# Nanobody mutations at an interface with major sperm protein

Target, major sperm protein from Spirurina: MVLKRLGKITEERYDLKLEPVELRWSTNGGLQKVFLSNPTNVRRAIKVKCSDNHLYRVNPVYSFIEPGQVLSVDVARQNGGAKVDKMIFVTAKANKGDQNPRTLFTEGASKPMMVLPLIAT

Starting nanobody: EVQLVESGGGLVQTGDSLRLSCAASGSNVIYFLRAWFRQAPGKQRELVARVFVAVYTDYADFAKVRFTISRDTAKQTVYLQMSSLRPEDTAVYYCAVRRGLDYYWGQGTQVTVSS

The predicted pose of the binder on its target:
Amino acid sequence: MVLKRLGKITEERYDLKLEPVELRWSTNGGLQKVFLSNPTNVRRAIKVKCSDNHLYRVNPVYSFIEPGQVLSVDVARQNGGAKVDKMIFVTAKANKGDQNPRTLFTEGASKPMMVLPLIAT
Amino acid sequence: EVQLVESGGGLVQTGDSLRLSCAASGSNVIYFLRAWFRQAPGKQRELVARVFVAVYTDYADFAKVRFTISRDTAKQTVYLQMSSLRPEDTAVYYCAVRRGLDYYWGQGTQVTVSS
């Protein structure tokens, strides 16, 4: 069934969006979620990187994000000293037939990135 | 299977406010974009508003000033706050979830605005 479009939306965001735009932590650490939305009609893939892989764990590290999908990303911080870090979402366009998101992030041209500040105080 | 239930419709007067609710059950609907549509008698179903998770929203021009969409992800519930209602807002209002290129709708809730 083709998507029905009626009513005027003056502008539609055509790119991926992170919510929230930063994560704040106590030095005790914990578990939080960040959500990545795909409002576009184009399938995407993501690879998640972090500036401190000892202090932070992420699940998933690689994923597709389908049109209309909201992807939940779990972020865990260990107990540790106060510092600022960042999480990086590397993104790529994906074809309908792609089956493994990792294959889109092999060596080659640079890819668009989204940055999520991680602020522990 | 996702199941959507709209509520909060009714008969109101011009200038009144209403808050529509949409409860979702089944699959984790937080993983999908949510929207409200409406369909007036004899007209095609039209988008009213969209919300991504909680912050980013889109509105049709007619809704931009008078209506507010919001989402409570913990309750899997989406709201449409409607103010300054007019007779032309009379319609069945449908809560929707986007999956891929398609929308899935609930049964709808009737809003009737009298002069």
């Amino acid at each position: 069934m083709v998507l029905k479009r009626l009513g005027k939306i003056t502008e539609e965001r055509y790119d991926l969006k992170l919510e929230p735009v930063e994560l704040r932590w106590s030095t005790n650490g914990g578990l939080q979620k960040v959500f990545l939305s795909n409002p576009t009609n184009v399938r995407r893939a993501i690879k998640v990187k972090c500036s401190d892989n000892h202090l932070y764990r992420v699940n998933p590290v690689y994923s597709f994000i389908e049109p209309g999908q909201v992807l939940s990303v779990d972020v865990a911080r260990q107990n540790g000293g106060a510092k600022v870090d960042k999480m990086i979402f590397v993104t790529a366009k994906a074809n309908k037939g792609d089956q493994n998101p990792r294959t889109l992030f092999t060596e080659g041209a640079s890819k668009p990135m989204m940055v999520l500040p991680l602020i522990a105080t | 299977e996702v199941q959507l239930v709209e509520s909060g419709g009714g008969l109101v007067q011009t200038g009144d406010s209403l808050r529509l609710s949409c409860a979702a059950s089944g699959s984790n609907v937080i993983y999908f974009l949510r929207a409200w549509f409406r369909q007036a008698p004899g007209k095609q179903r039209e988008l009213v508003a969209r919300v991504f998770v909680a912050v980013y929203t889109d509105y049709a021009d007619f809704a931009k000033v008078r209506f507010t969409i919001s989402r409570d992800t913990a309750k899997q519930t989406v709201y449409l706050q409607m103010s300054s209602l007019r007779p032309e807002d009379t319609a069945v209002y449908y809560c929707a979830v986007r999956r891929g290129l398609d929308y899935y709708w609930g049964q709808g809730t009737q809003v009737t605005v009298s002069s």

The site spanned strands and adjoining loops. Nanobody CDR2 lay across target Lys17, Glu19, Phe35 and Ser37, hydrogen bonding to Glu19 through its backbone. CDR1 formed backbone hydrogen bonds with target Gly68 and Val70, while CDR3 met the loops bearing target Pro39 to Asn41 and Pro67.

Numbering is sequential along each chain, and residues belong to the nanobody unless assigned to the target. Each variant was built on and compared with the incumbent, the best design so far. All structures and outcomes were predicted by a model, not measured, and real binding may differ.

## 1. Asp58Trp

Asp58 in CDR2 only grazed target Arg13. Tryptophan was predicted to be harmless but no better, and the starting design stayed. The indole found no lasting partner on the target.

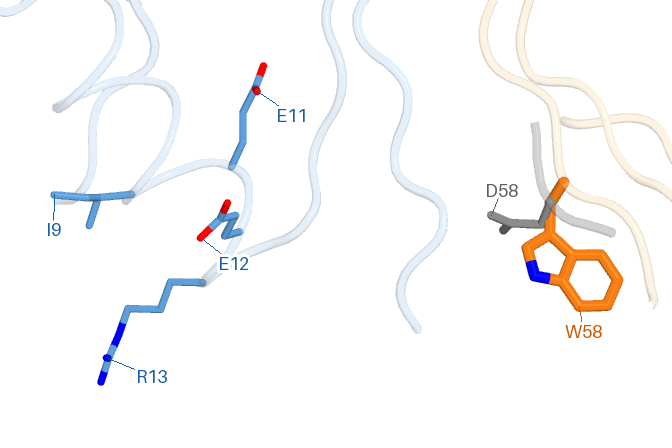
Asp58Trp near target Glu11, Glu12 and Arg13, with the old side chain gray, the new one orange and target residues blue. These views use one predicted model apiece and draw its polar contacts as dashes; some don't hold up in repeat predictions, and the text doesn't count them.

## 2. Ala54Arg

Ala54 in CDR2 hydrogen bonded to target Glu19 through its backbone. The variant scored about level with the incumbent and was not kept. Arginine retained that bond but formed no salt bridge, despite its complementary charge.

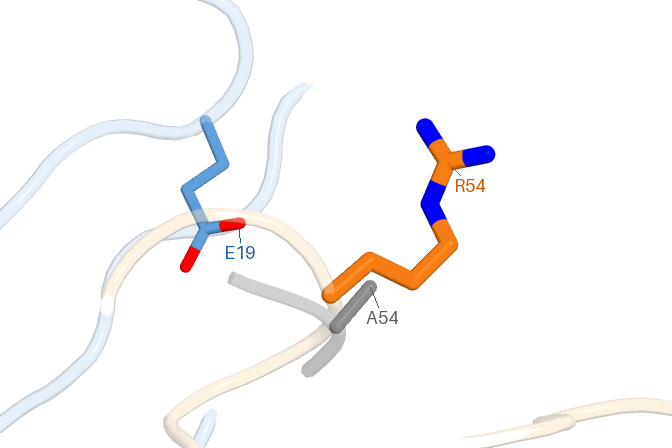
Ala54Arg beside target Glu19.

## 3. Leu33Tyr + Val53Ile

Leu33 in CDR1 rested against target Pro39 and Gly68, and Val53 in CDR2 against target Glu19, Phe35 and Val70. The pair was predicted to impair binding and was dropped. The nanobody could not be placed reliably; either larger side chain may have crowded the interface.

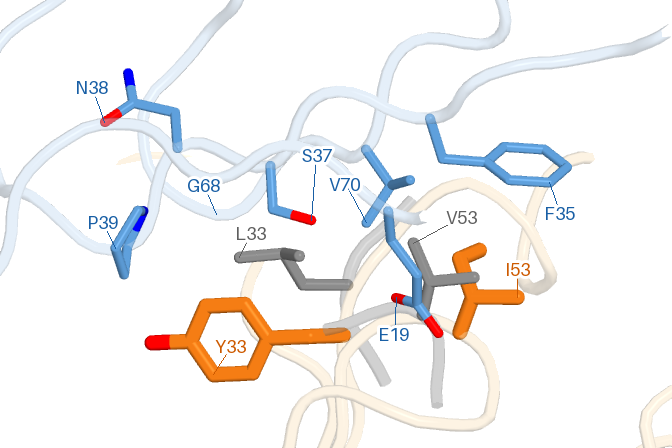
Leu33Tyr + Val53Ile among target Glu19, Phe35, Pro39 and Val70.

## 4. Val53Asn

This mutation changed only Val53, the neighbor of target Phe35 and Val70. It scored far below the incumbent and was discarded. No dependable binding geometry emerged, possibly because a polar amide was a poor match for that hydrophobic patch.

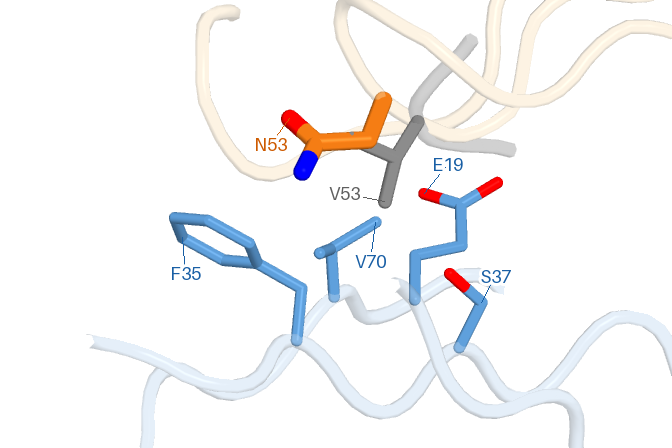
Val53Asn with target Glu19, Phe35, Ser37 and Val70.

## 5. Ile30Leu

Ile30 in CDR1 leaned on target Phe35. Its isomer was computed to be neutral and was not adopted. Leucine only brushed target Phe35 and Val70, while Tyr31 gained packing against the latter, perhaps in compensation.

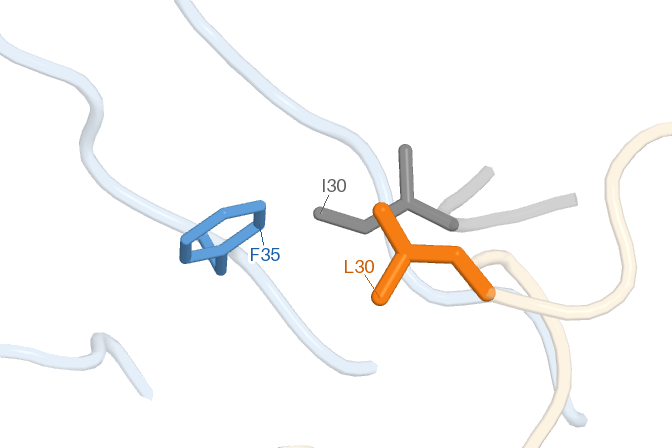
Ile30Leu next to target Phe35.

## 6. Ala54Leu + Tyr56Ser

In CDR2, the Ala54 backbone bonded to target Glu19, and Tyr56 lay against target Lys17 and Glu19. The pair was predicted to improve binding and became the incumbent.

Leu54 kept its bond and added packing with target Glu19, Pro20 and Phe35. Ser56 retained the tyrosine's partners and hydrogen bonded to target Glu19 through both backbone and hydroxyl. Added nonpolar burial and a better-satisfied carboxylate probably outweighed the backbone bonds lost from Leu33 to target Gly68 and from Gly100 to target Pro67. Neither mutation was tested alone.

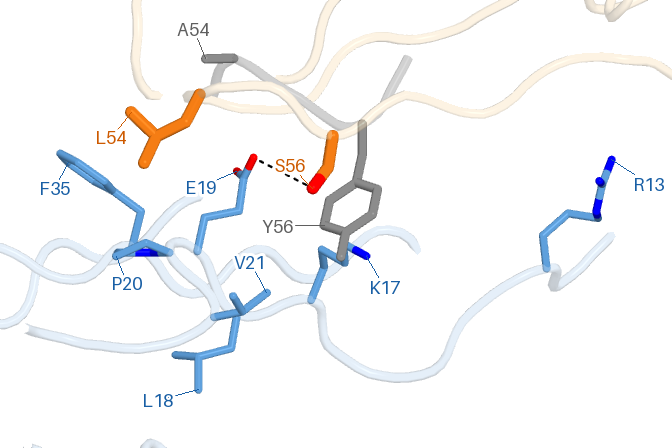
Ala54Leu + Tyr56Ser around target Lys17, Glu19, Pro20 and Phe35.

## 7. Leu33Gln + Arg98Tyr

Leu33 touched target Pro39. Arg98 in CDR3 hydrogen bonded to target Asn41 and the backbone of target Pro39 and Thr40. These mutations were expected to hurt greatly and were rejected. The docking became uncertain, plausibly because tyrosine could not reproduce the guanidinium's bonds, although Gln33 may have contributed.

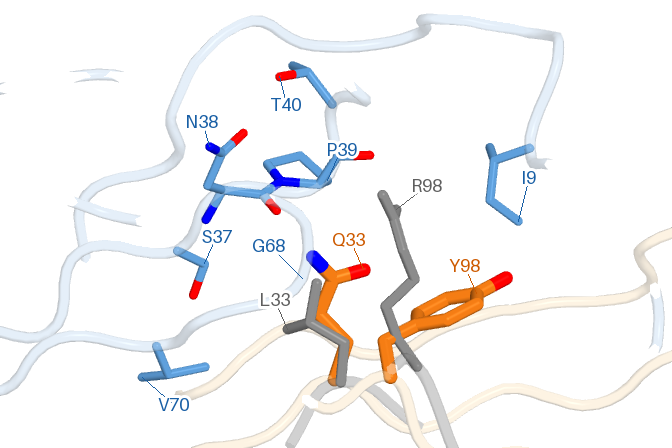
Leu33Gln + Arg98Tyr, overlaid on the earlier pose, near target Pro39, Thr40 and Gly68.

## 8. Leu33Met + Val53Glu

Leu33 sat against target Pro39, and Val53 against target Phe35 and Val70. The combination was computed to be unfavorable, so the incumbent stood. Both replacements kept those contacts and Met33 added target Gly68, but Leu54 lost target Pro20, and Asp102 lost target Gly7 and Lys8. A carboxylate on a hydrophobic patch, near acidic target Glu19, may have been costly.

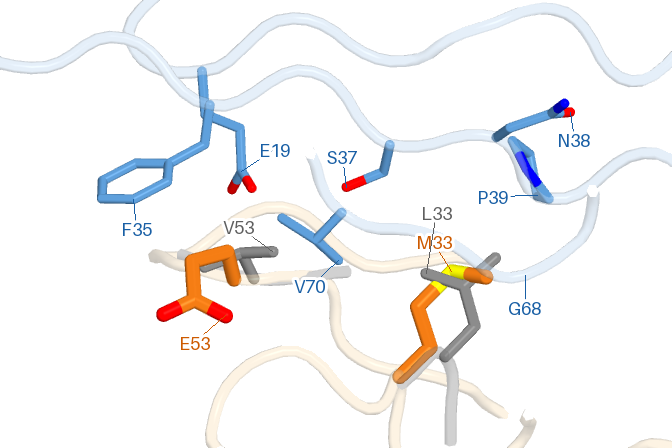
Leu33Met + Val53Glu with target Glu19, Phe35, Pro39, Gly68 and Val70.

## 9. Leu33Ile + Val55Gly

Leu33 contacted target Pro39, while Val55 in CDR2 offered only a backbone hydrogen bond to target Glu19. This variant scored above the incumbent and replaced it.

Ile33 reached target Ser37 as well as Pro39, and Gly55 preserved the backbone bond. Phe37 lost contact with target Leu6, and Asp102 lost its packing and bonding with target Gly7 and Lys8. The branching of isoleucine may have fitted better, or glycine may have relaxed the CDR2 turn; their effects were not separated.

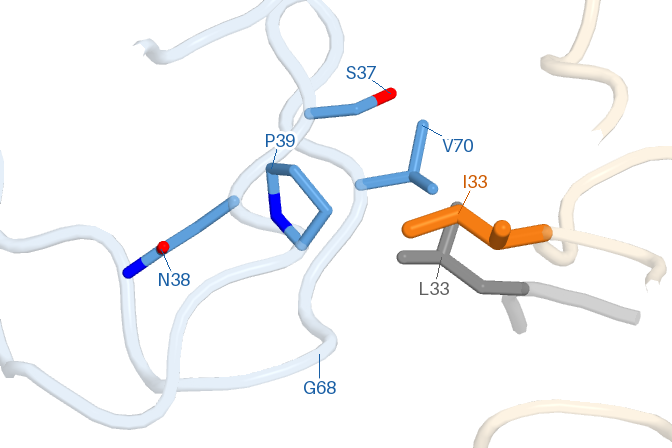
Leu33Ile near target Ser37, Asn38 and Pro39.

## 10. Ser56Asn

Ser56 touched target Lys17 and hydrogen bonded to target Glu19. Asparagine was predicted to be very harmful, and serine stayed. The amide made the same contacts, and Ile33 slipping off target Ser37 hardly explained so large an effect.

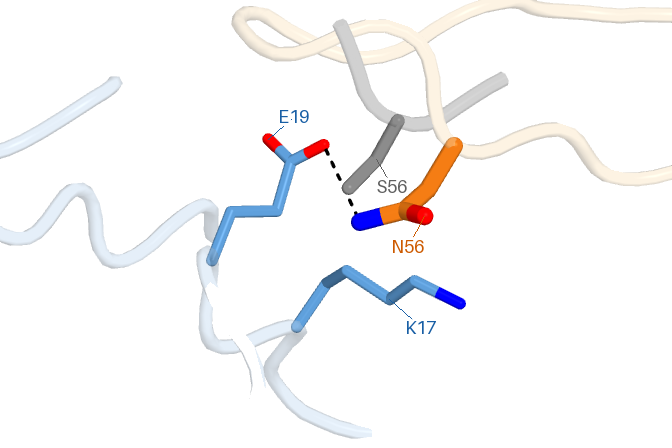
Ser56Asn beside target Lys17 and Glu19.

## 11. Arg50Glu + Arg98Thr

Arg50 in CDR2 lay against target Pro39, and Arg98 bonded to the same target loop. The variant scored far below the incumbent and was set aside. Its placement was unreliable. Threonine was probably too short to replace the Arg98 bonds, but the charge reversal at position 50 could also have mattered.

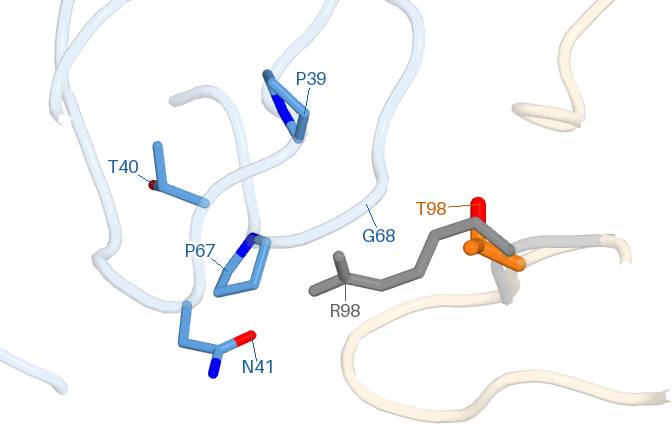
Arg98Thr, superimposed on the earlier pose, with target Pro39, Thr40 and Asn41.

## 12. Arg50Leu + Phe52Asn

Arg50 and Phe52 in CDR2 both met target Pro39, and the ring also covered target Lys17 and Ser37. Replacing them was predicted to impair binding severely, so both were retained. The model settled on no trustworthy complex. Loss of the broad aromatic surface was a plausible cause, though not an isolated one.

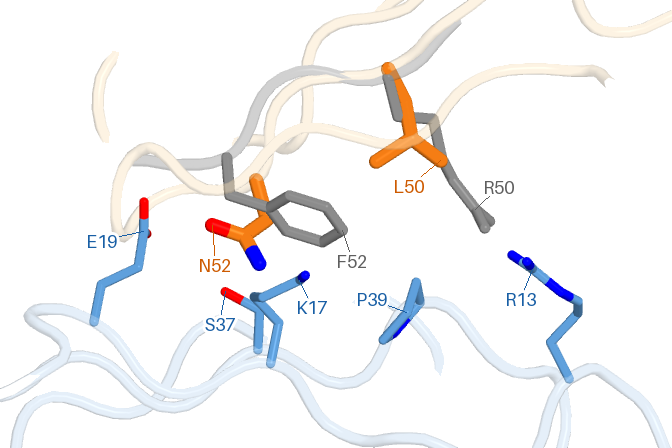
Arg50Leu + Phe52Asn, placed on the earlier pose, near target Lys17, Ser37 and Pro39.

## 13. Asp58Asn

Asp58 had no persistent target partner in the incumbent. Its amide counterpart was expected to help and was carried forward. Asn58 settled against target Tyr14. Removing the charge while keeping the size may have eased this approach; bulky tryptophan had brought no gain in the starting design.

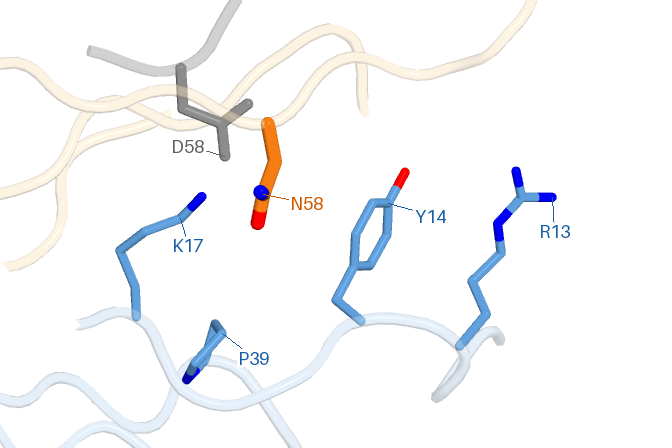
Asp58Asn with target Arg13, Tyr14 and Lys17.

## 14. Leu101Ala

Leu101 in CDR3 nestled against target Asn41 and Pro67. Truncation was computed to be strongly unfavorable and was not kept. Alanine scarcely reached either partner, Tyr31 and Val53 lost target Phe35, and Ile33 lost target Ser37. Arg45 gained contacts with target Ile9 and Thr10, suggesting that the nanobody shifted without the leucine's support.

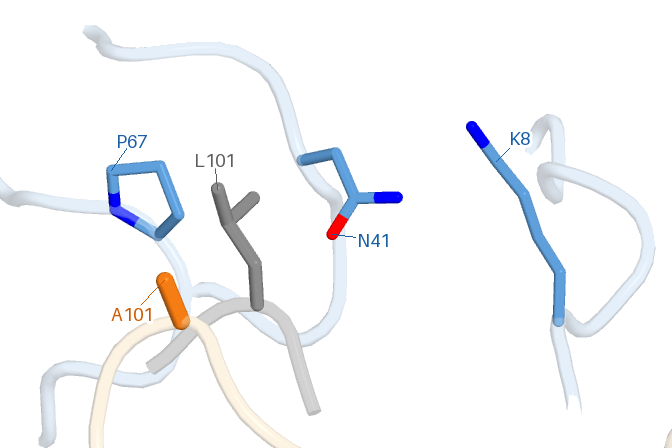
Leu101Ala near target Lys8, Asn41 and Pro67.

## 15. Tyr31Ile

Tyr31 in CDR1 rested on target Phe35. Isoleucine scored far below the incumbent, which remained in place. The nanobody's orientation became uncertain, perhaps because a shorter, branched side chain could not replace the contact between aromatic residues.

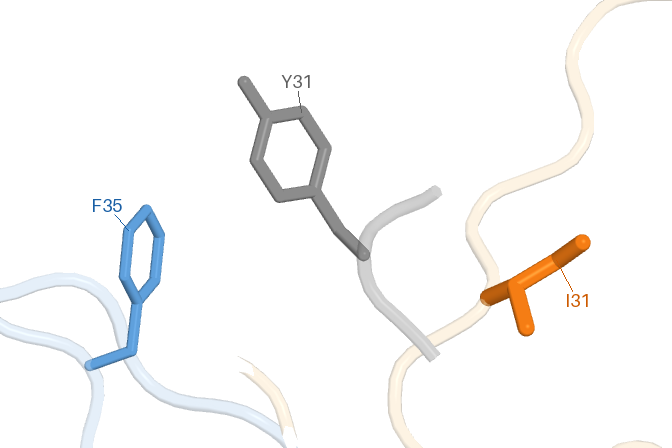
Tyr31Ile, overlaid on the earlier pose, beside target Phe35.

## 16. Arg99Ser

Arg99 in CDR3 made no consistent contact with the target. Serine was predicted to be harmful and was rejected. It made none either, so the contacts left this result unexplained.

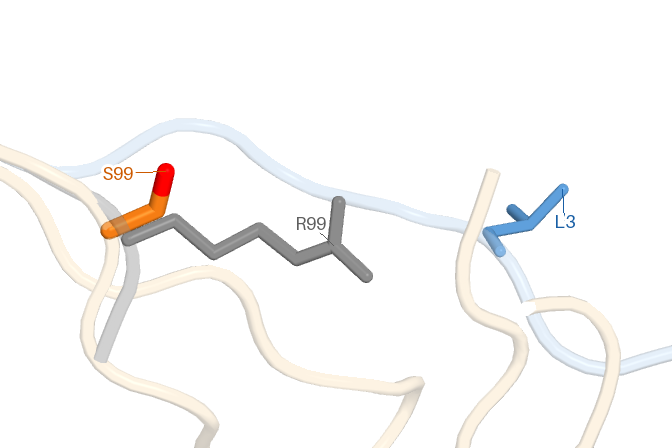
Arg99Ser with target Leu3.

## 17. Asp102Gly

Asp102 in CDR3 lightly touched target Gly7. Glycine was expected to make little difference and was not adopted. The same faint contact persisted, suggesting that the carboxylate contributed little.

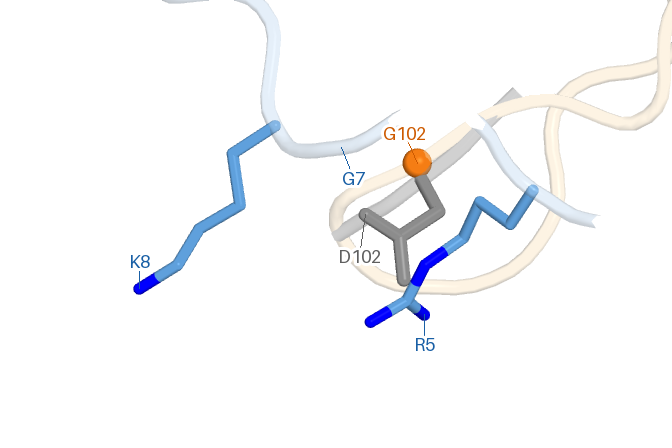
Asp102Gly near target Arg5, Gly7 and Lys8.

## 18. Tyr31Ile + Asp102Gly

Tyr31 contacted target Phe35, and Asp102 skimmed target Gly7. Together the mutations were predicted to impair binding greatly, leaving the incumbent unchanged. Ile31 lost target Phe35 and merely grazed target Val70, while Gly102 kept its marginal contact. Variants 15 and 17 pointed to Tyr31Ile as the cause.

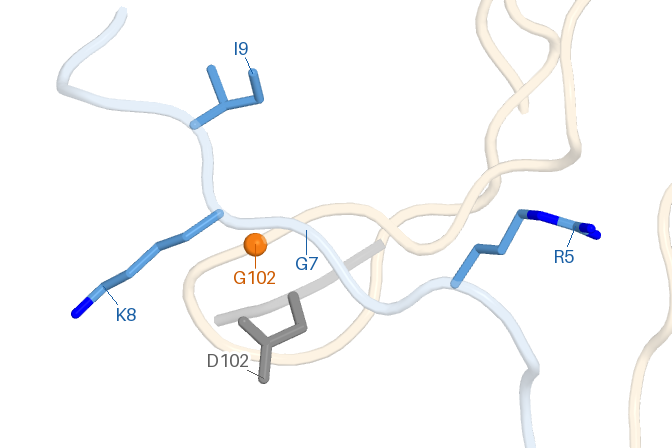
Asp102Gly in the paired variant, with target Arg5, Gly7, Lys8 and Ile9.

## The final design and what the predictions favored

Variant 13 was the best overall and scored far above the start, with a confidently predicted interface. It carried Leu33Ile + Ala54Leu + Val55Gly + Tyr56Ser + Asp58Asn.

Final nanobody: EVQLVESGGGLVQTGDSLRLSCAASGSNVIYFIRAWFRQAPGKQRELVARVFVLGSTNYADFAKVRFTISRDTAKQTVYLQMSSLRPEDTAVYYCAVRRGLDYYWGQGTQVTVSS

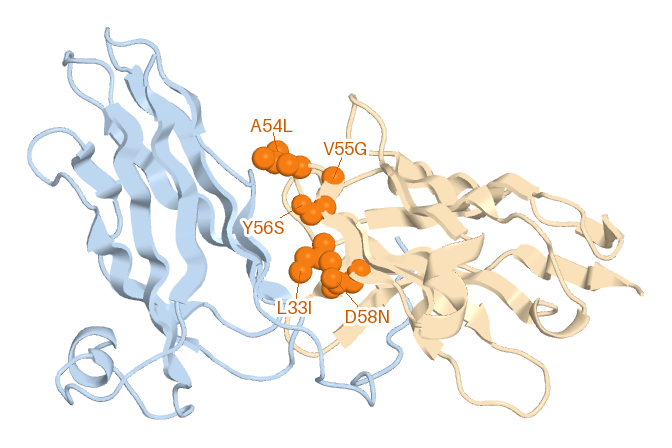
The final complex, with the target pale blue, the nanobody pale orange and side chains that differ from the start as orange spheres.

The predictions favored a CDR2 that gripped target Glu19 with the backbone of positions 53 to 56, with glycine at 55 and a small hydroxyl at 56. Beside this polar center, target Phe35 was best covered by aromatic Tyr31 and aliphatic Val53 and Leu54. Target Pro39 was enclosed by Ile33, Arg50 and Phe52, and small, neutral Asn58 suited target Tyr14.

In CDR3, the preferred residues were a long hydrogen bond donor, Arg98, for target Pro39 to Asn41, and a full-sized hydrophobic side chain, Leu101, for target Asn41 and Pro67. The framework extended the interface, including a salt bridge from Asp61 to target Arg13 and Trp105 against target Arg5 and Leu6, but was never mutated.

Single mutations argued against asparagine at 53 or 56, isoleucine at 31, serine at 99 and alanine at 101. Evidence against replacing Arg50, Phe52 or Arg98, or placing an acid at 53, came only from pairs. Overall, the predictions favored keeping the aromatic and arginine contacts while refining the fit around them with aliphatic or small uncharged residues.